# Swapping side chains in an antibody against N(4)-acetylcytidine amidohydrolase

The surface this antibody Fv covers on Shewanella N(4)-acetylcytidine amidohydrolase spans helices, strands and loops, mixing hydrophobic side chains with many acidic ones. All structures and binding effects here are computed, not measured.

Target sequence: MLTKITFFERFEQDILSGAKTITLRDEAESHVFAGQILPVSTFEDDRWFCDIEVIEVVPVLFSELTEQHAAQENMTLPELRRVIQEIYPGLEQLFQIRFCLVQ

Starting design: VH: QLQLQESGPGLVKPSETLTLTCTVSGGSVSSSSADSVWIRQPPGKGLEWIGHIDYRGITYYNPSLKSRVTVSVDTSKNQFSLKLNSVAATDTALYYCARLLMLFDTVLIYIWGQGTLVTVSS VL: QSALTQPASVSGSPGQSITISCTGTSSDIGGSEGVSWYQQHPGKAPELMIYKVSERPSGVSDRFSGSKSGNTASLTISGLQAEDEADYYCSSYAGGNTWVFGGGTKLTVL

Computed backbone of the complex, before any changes:
């Protein structure tokens, strides 16, 4: 079970404003549950910047990725599939985590 | 198949401005999980990060070059560019455009252009 | 930003193992999980070999492995082959959204 989650610093403002409420993760970062409160820190220097509540965790097969999943990364679906295949050999399942900011 | 191609002059005079353009094909120049990056390699020497630009348009530069460098994106042409002002002989290098992946918990440079040699000489 | 420190050259015989070191500071190697390694053959662009300290992308042989201890990252190539002869660069994505590269290591296979 994860006790914290990290995001790249570039996403800090989007998370704090509520513009980013979904993240796609591999299995290693998927061990969270609905209702869980997680401290959030930056990937770059592990600086805490907020807490989030996990709302939902939805498994997503690689073969069932959609244009909506790709749009969350501002990629086309072919581009997202290609990057995953090239960088993460054998990755067959991802997890969509929906969350909200804890005020 | 995402590809990057550098274009621009091979020769620039000292004190002038070097401008290079990178054309992106097979993918978008703008992505929240990937940045547009410039890297250079002086002849016989190692790699040096110049700077990169993220999907918000925010730029990050090597402190040693920050006063002279500008990186920009033209989404309508699916291109990004490098401007380096006041060039000197020490700016002679092979210039690469590249793509930085920032996806999940992963950060790496996954695609490089072919490189274009720029010589600074009178 | 100062380059990460790598040996200028390393050599080995076919079938042997070699290790290339990459030494930095707590702010670039010690504190970063964004350590990667690139292979560059003559006249070619660099290619990704290792990311996230020890992970391999698709198509990279398990003869290549990476590790980190303190402020030093290491690339190990086992079962050395002639095509492994190339320049190798380490890199780190450090705090402040900065990138730093090592000076490069020329691997010669004898």
């Amino acid at each position: 079970m994860l006790t914290k989650i990290t995001f790249f610093e570039r996403f800090e403002q989007d998370i704090l404003s509520g513009a980013k409420t979904i993240t796609l993760r591999d299995e290693a970062e998927s061990h969270v549950f609905a209702g869980q409160i997680l401290p959030v820190s930056t990937f770059e220097d592990d600086r805490w910047f907020c807490d989030i509540e996990v709302i939902e965790v939805v498994p997503v097969l690689f073969s069932e990725l959609t244009e909506q999943h790709a749009a969350q990364e501002n990629m086309t679906l072919p581009e997202l599939r290609r990057v995953i295949q090239e960088i993460y050999p054998g990755l067959e399942q991802l997890f969509q985590i929906r969350f909200c900011l804890v005020q | 198949q995402l590809q990057l191609q550098e274009s621009g002059p091979g020769l620039v005079k000292p004190s002038e401005t070097l401008t290079l353009t990178c054309t992106v094909s097979g993918g978008s120049v703008s992505s929240s999980s990937a940045d547009s990056v410039w890297i250079r390699q002086p002849p016989g020497k190692g790699l040096e990060w110049i700077g990169h630009i993220d999907y918000r348009g925010i730029t990050y530069y090597n402190p040693s070059l920050k006063s002279r460098v500008t990186v920009s994106v033209d989404t309508s042409k699916n291109q990004f560019s490098l401007k380096l002002n006041s060039v000197a002989a020490t700016d002679t290098a092979l210039y690469y455009c590249a793509r930085l992946l920032m996806l999940f918990d992963t950060v790496l440079i996954y695609i490089w252009g072919q490189g274009t040699l720029v010589t600074v000489s009178s | 930003q100062s380059a990460l420190t790598q040996p200028a050259s390393v050599s080995g015989s076919p079938g042997q193992s070699i290790t290339i070191s990459c030494t930095g500071t707590s702010s670039d190697i010690g504190g970063s999980e964004g350590v990667s390694w690139y292979q560059q053959h003559p006249g070619k662009a660099p290619e990704l070999m290792i990311y996230k300290v020890s992970e391999r992308p698709s198509g990279v042989s398990d003869r290549f492995s990476g590790s980190k201890s303190g402020n030093t990252a290491s690339l190990t190539i086992s079962g050395l082959q002639a095509e492994d002869e190339a320049d190798y660069y380490c890199s780190s994505y450090a705090g402040g959204n900065t990138w730093v590269f090592g000076g490069g290591t020329k691997l010669t296979v004898l």

H: and L: mark the binder's heavy and light chains, each numbered sequentially. Unprefixed residues belong to the target. Each variant is made from, and compared with, the working design, the best so far.

## H:L103F

In CDR-H3, H:L103 touches E73, and its backbone hydrogen-bonds to Y88. Is phenylalanine here positive, negative or null for predicted affinity?

Negative, most likely. The ring adds M75, L80 and V83, but H:S31 and H:S32 lose bonds to the E73 backbone. In this setting, its bulk may disturb the neighbouring loop.

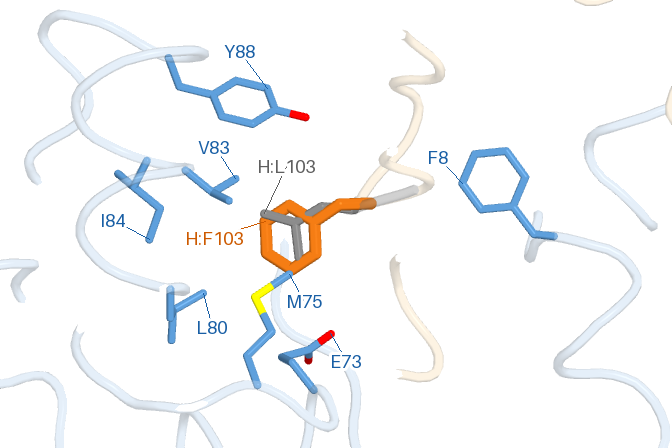
H:L103F near E73, M75 and V83, with the old side chain gray, the new orange and target residues blue. Dashes in these pictures mark polar contacts in a single prediction; the description keeps to bonds found in a majority of the models.

## H:F104M, H:D105N, H:Y110D

H:F104 rests against L24, Y88 and L94, H:D105 lies near D26 and E29, and H:Y110 touches V83. What do these swaps do to affinity?

They raise it, by prediction, and this becomes the working design. H:M104 also reaches R25, D26 and I84, while H:N105 hydrogen-bonds to T6. Flexible packing and relief from repulsion plausibly outweigh placing H:D110 near E86.

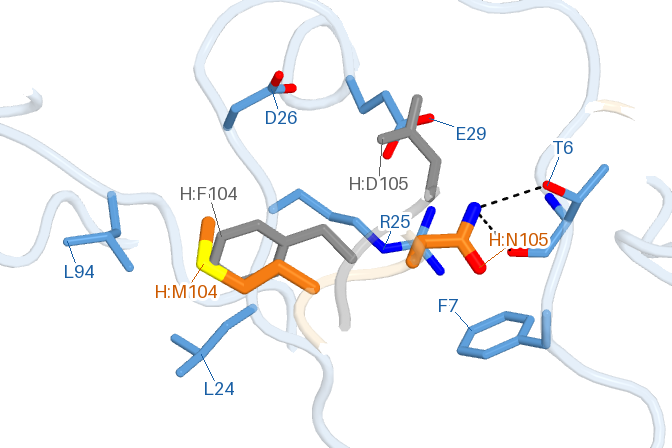
H:F104M and H:D105N with T6, L24, D26 and E29.

## H:V107N, L:A94G, L:N97G

H:V107 contacts F8 and F43, L:A94 grazes E44, and L:N97 hydrogen-bonds to E9. Would you expect these swaps to loosen the hold?

No, the modelled hold is about unchanged, and the working design stays. H:N107 keeps both aromatic neighbours. The bond to E9 disappears, suggesting it is dispensable or compensated.

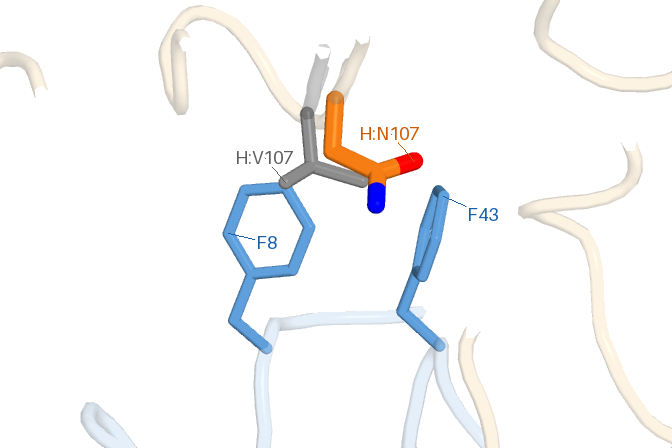
H:V107N beside F8 and F43.

## H:M104F, H:N105D, H:T106I

H:M104 lies among L24, Y88 and L94, H:N105 bonds to T6, and H:T106 to Y88. Do these swaps improve complementarity?

No, predicted binding worsens greatly. H:F104 shifts toward E73 and L80, H:D105 sits by E29, and H:I106 lacks the hydroxyl for Y88. Repulsion and lost hydrogen bonds may both contribute.

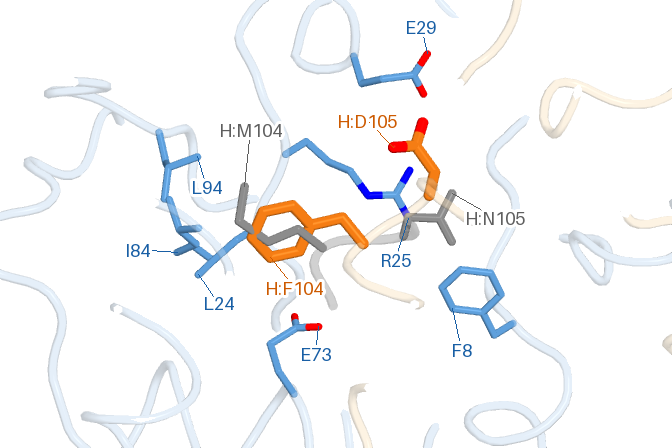
H:M104F and H:N105D with L24, E29 and E73.

## H:M102V, L:Y51N, L:Y93G

H:M102 contacts F8 and R10, framework residue L:Y51 bonds to the I87 backbone, and L:Y93 covers F43 and E44. Would the binder bind better or worse after these swaps?

Far worse, the prediction says. H:V102 keeps its partners, but both light-chain positions lose contact, probably because the replacements are too short.

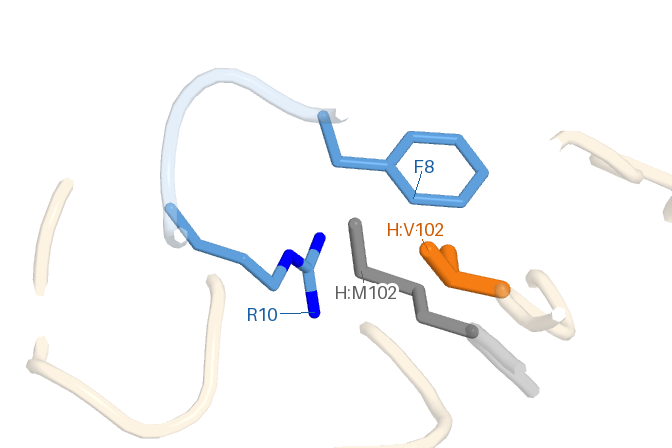
H:M102V beside F8 and R10.

## H:S32L, L:Y51M, L:K52I

H:S32 bonds to the backbone of E73 and N74, L:Y51 to that of I87, and L:K52 pairs with E29. Do these swaps strengthen the hold?

No, computed binding gets weaker. H:L32 finds M75 and E79, and L:I52 finds F43, but L:M51 only brushes I87. The new packing apparently cannot repay the lost polar interactions.

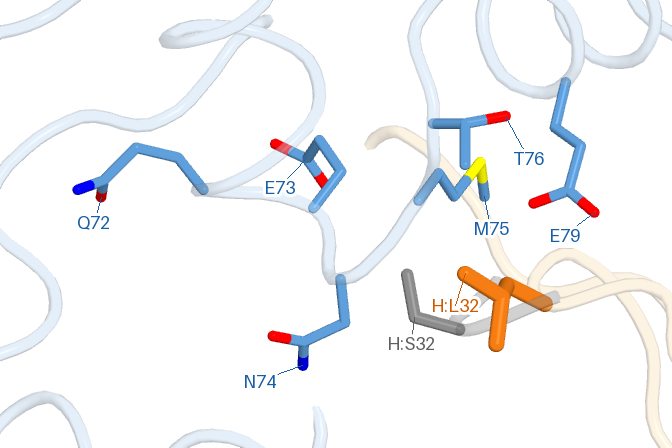
H:S32L near E73, N74, M75 and E79.

## H:M102G, H:N105D, H:T106S

H:M102 leans on F8 and R10, H:N105 bonds to T6, and H:T106 touches I87 while bonding to Y88. Are these swaps positive, negative or null for predicted affinity?

Strongly negative. H:S106 keeps the Y88 bond but loses I87, H:G102 loses its packing, and H:D105 faces D26 and E29. Lost packing probably compounds the repulsion.

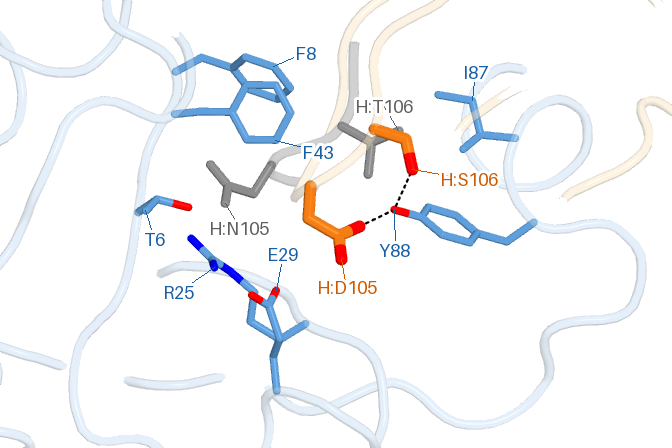
H:N105D and H:T106S with T6, E29, I87 and Y88.

## H:S33A, H:L103F, L:V35I

H:S33 touches M75, and H:L103 now meets E73, L80, V83, I84 and I87. L:V35 makes no lasting contact. What do these swaps do to affinity?

They raise it slightly in the model, and all are carried forward. H:A33 adds V83 and H:F103 adds M75. Phenylalanine alone hurt earlier, so either its changed surroundings suit it or its companions supply the gain.

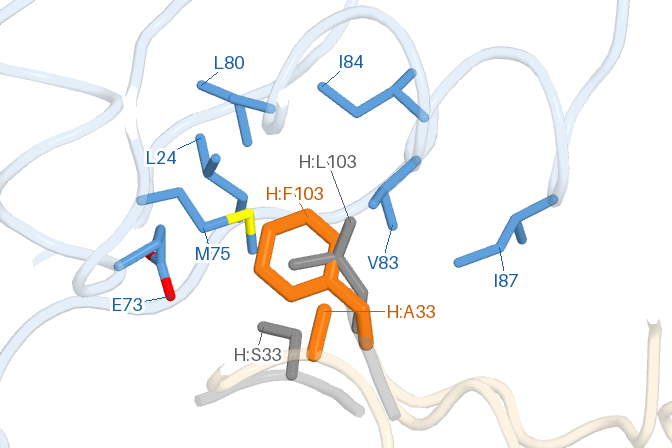
H:L103F and H:S33A among M75, L80, V83 and I87.

## L:G95K

In CDR-L3, L:G95 skims E9, E44 and D45. Would you expect lysine to loosen the hold?

No, the predicted hold tightens slightly, and the swap joins the working design. L:K95 rests against D45. Its positive charge probably suits this acidic patch, although no salt bridge appears.

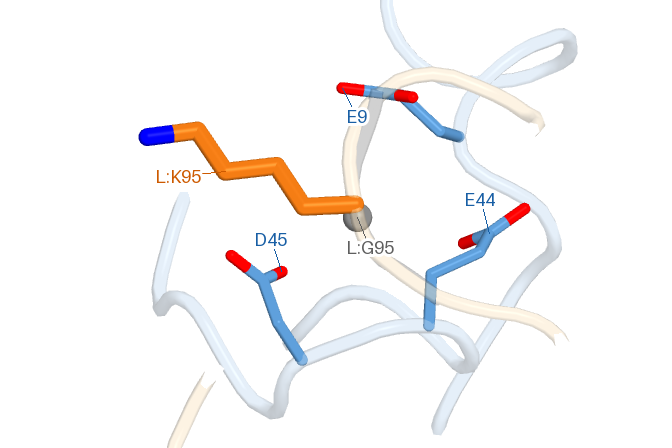
L:G95K near E9, E44 and D45.

## H:M104F, H:N105D, L:K95G

H:M104 contacts L24, I84 and their neighbours, H:N105 bonds to T6 and E29, and L:K95 touches D45. Do these swaps improve complementarity?

No, modelled binding worsens sharply and the binder shifts. H:F104 loses I84, H:D105 bonds only to Y88, and the D45 contact goes. Aspartate cannot donate hydrogen bonds as asparagine does, which may be part of the cost.

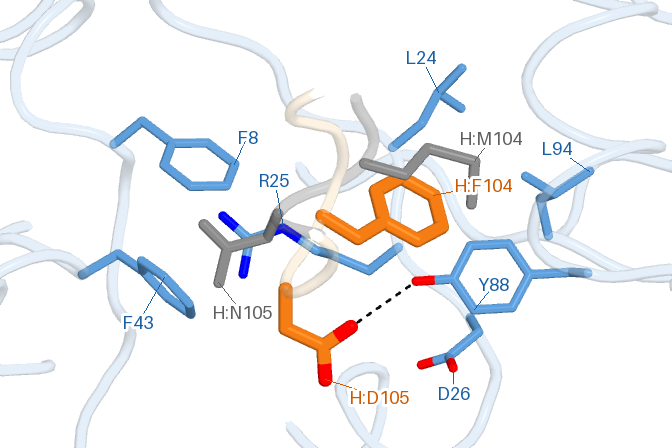
H:M104F and H:N105D with L24, D26 and Y88.

## H:N105Y

Besides bonding to T6 and E29, H:N105 nestles against R25 and F43. Would binding be better or worse with tyrosine?

Worse, by prediction. H:Y105 bonds to D26 and Y88 instead, and H:M104 loses I84 and L94. This lone swap suggests that the small amide fits better and helps seat its neighbour.

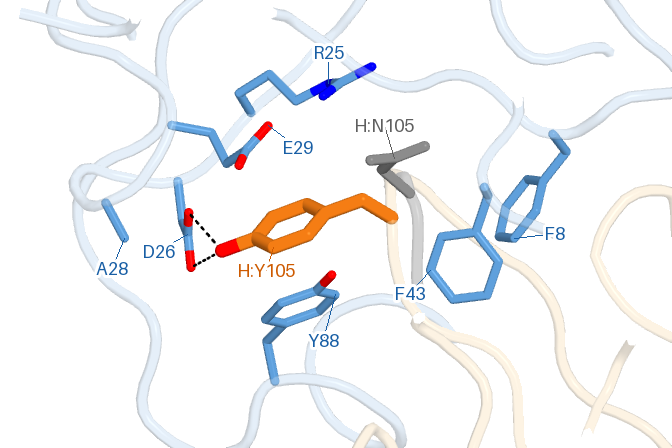
H:N105Y among D26, E29, F43 and Y88.

## H:F103I, H:N105A, L:E33K

H:F103 spreads from E73 to I87, H:N105 bonds to T6 and E29, and L:E33 to T6 and F43. Do these swaps strengthen the hold?

No, computed binding gets much weaker. H:I103 keeps only M75 and V83, while H:A105 and L:K33 merely touch F43. Lost packing and hydrogen bonds likely share the blame.

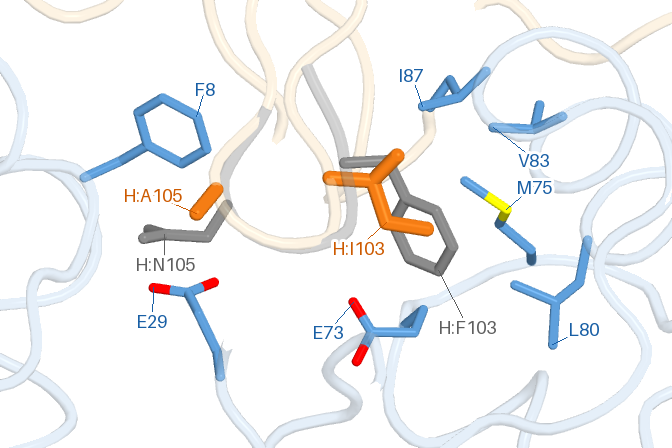
H:F103I and H:N105A with E29, M75 and V83.

## H:F103L, H:M104F, L:K95G

H:F103 covers L80, V83 and I84, H:M104 reaches R25, D26 and Y88, and L:K95 meets D45. Are these swaps positive, negative or null for predicted affinity?

Strongly negative. H:L103 retains only E73, while H:F104 moves toward L80. An earlier working design tolerated H:L103 and L:G95, so suspicion falls on the ring at H:104, though it is not tested alone.

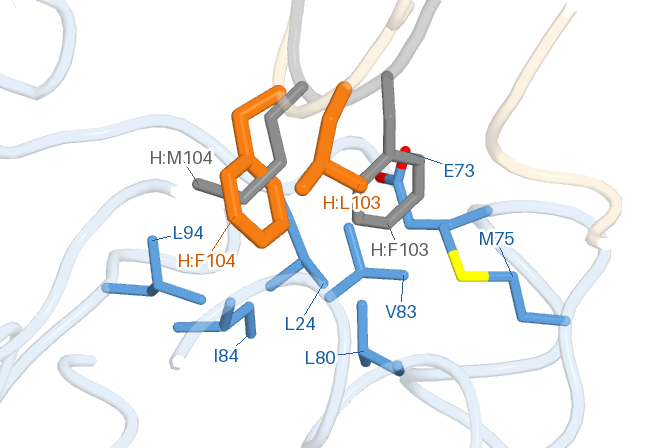
H:M104F and H:F103L with L24, E73, L80 and I84.

## H:Y55H, H:R99Y, L:G31H

H:Y55 grazes N74, H:R99 pairs with E86 near R82, and L:G31 shares a backbone bond with D46. What do these swaps do to affinity?

They reduce it slightly in the model. L:H31 lies against D45 and D46, but H:Y99 loses contact and H:H55 only brushes R10. New packing may partly offset the missing salt bridge.

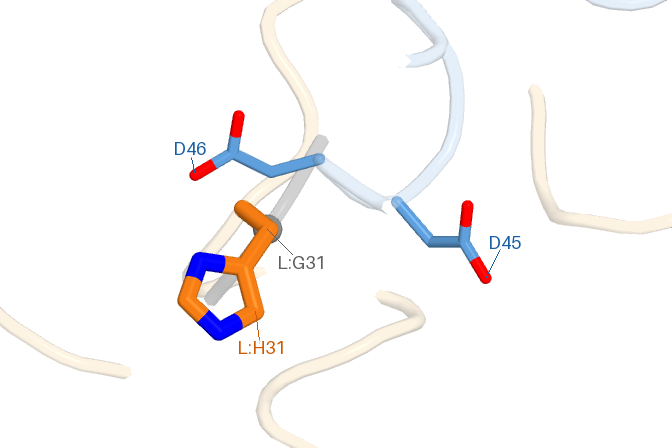
L:G31H beside D45 and D46.

## H:A33F, L:S32L, L:A94K

H:A33 touches V83, while L:S32 and L:A94 skim the loop around E44. Would you expect these swaps to loosen the hold?

No, the predicted hold is similar, so the working design stays. H:F33 adds M75 and E79, but H:S31 loses its E79 bond, perhaps an even trade. Neither light-chain swap gains a contact.

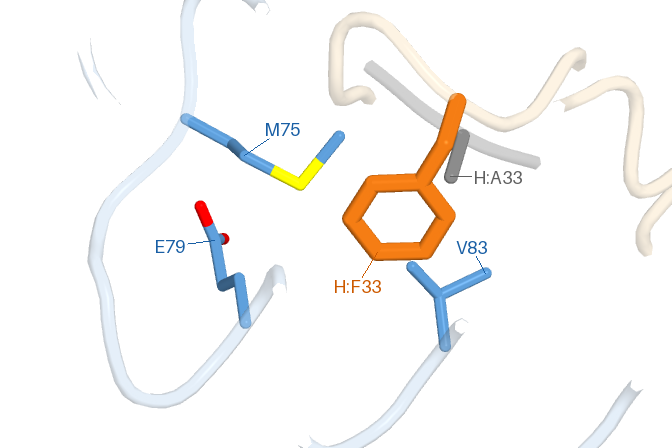
H:A33F near M75, E79 and V83.

## H:T106W, H:V107Y, L:S27R

H:T106 bonds to Y88, H:V107 sits against F8 and F43, and L:S27 grazes E44 and D45. Do larger side chains improve complementarity?

No, computed binding worsens greatly. H:W106 touches Y88 without the bond, H:Y107 trades F43 for E44, and L:R27 finds no partner. The binder shifts, suggesting too little room for the rings.

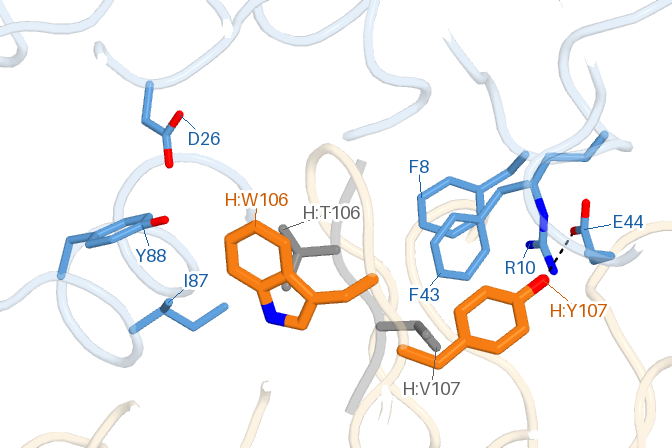
H:T106W and H:V107Y with F8, F43, E44 and Y88.

## L:E33K

L:E33 bonds to T6 and the F43 backbone but lies near acidic E29. Would binding be better or worse with the charge reversed?

Neither, it is predicted to be similar, and the swap is not kept. A salt bridge to D46 seems to balance the lost T6 bond. This points to H:F103I and H:N105A as the likelier causes when they accompanied this swap.

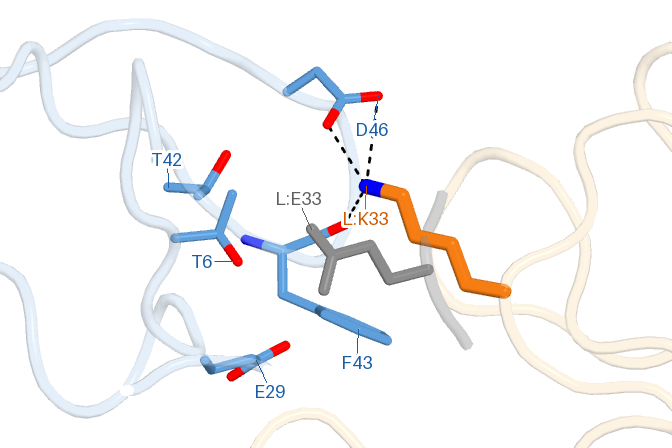
L:E33K among T6, E29, F43 and D46.

## H:M104Y, L:S32N, L:G96K

H:M104 fits among L24, I84 and L94, L:S32 skims the E44 loop, and the L:G96 backbone bonds to E9. Do these swaps strengthen the hold?

No, predicted binding gets far weaker. H:Y104 loses I84 and L94, H:N105 loses its T6 bonds, and L:K96 only grazes E9. A rigid ring may again unseat CDR-H3, though the light-chain swaps could contribute.

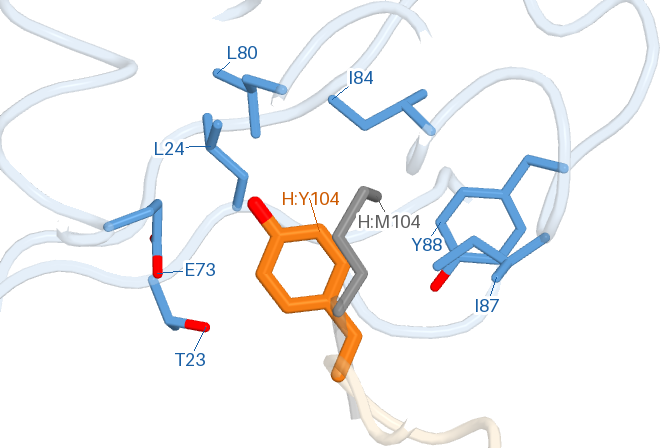
H:M104Y near L24, E73, I87 and Y88.

## The resulting design

The overall best carries H:S33A, H:L103F, H:F104M, H:D105N, H:Y110D and L:G95K. It is predicted to bind far better than the start, with a confidently modelled interface.

Final design: VH: QLQLQESGPGLVKPSETLTLTCTVSGGSVSSSAADSVWIRQPPGKGLEWIGHIDYRGITYYNPSLKSRVTVSVDTSKNQFSLKLNSVAATDTALYYCARLLMFMNTVLIDIWGQGTLVTVSS VL: QSALTQPASVSGSPGQSITISCTGTSSDIGGSEGISWYQQHPGKAPELMIYKVSERPSGVSDRFSGSKSGNTASLTISGLQAEDEADYYCSSYAKGNTWVFGGGTKLTVL

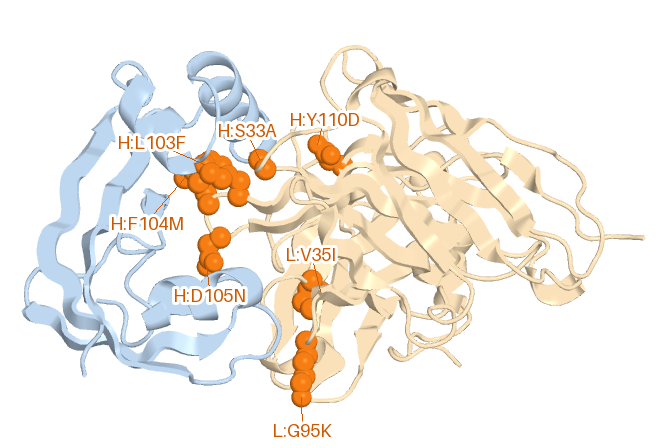
The whole final complex, target pale blue and binder pale orange, with side chains that differ from the start as orange spheres.

## What this target wants

The predictions favor an interface carried by CDR-H3. They prefer flexible methionine at H:104, against L24, I84 and L94, and a small neutral amide at H:105, bonding to T6 and E29. Around these sit hydrophobic H:M102 on F8, H:F103 on the helix bearing V83, and compact H:T106 and H:V107. Most of these preferences are inferred from grouped swaps.

In the light chain, the predictions favor keeping L:Y51 and L:Y93, with lysines at L:52 and L:95 beside target acids, although added positive charge does not help everywhere. They argue against aromatic rings at H:104, aspartate or tyrosine at H:105, bulk at H:106 and H:107 together, and giving up polar bonds for hydrophobic contact at the rim.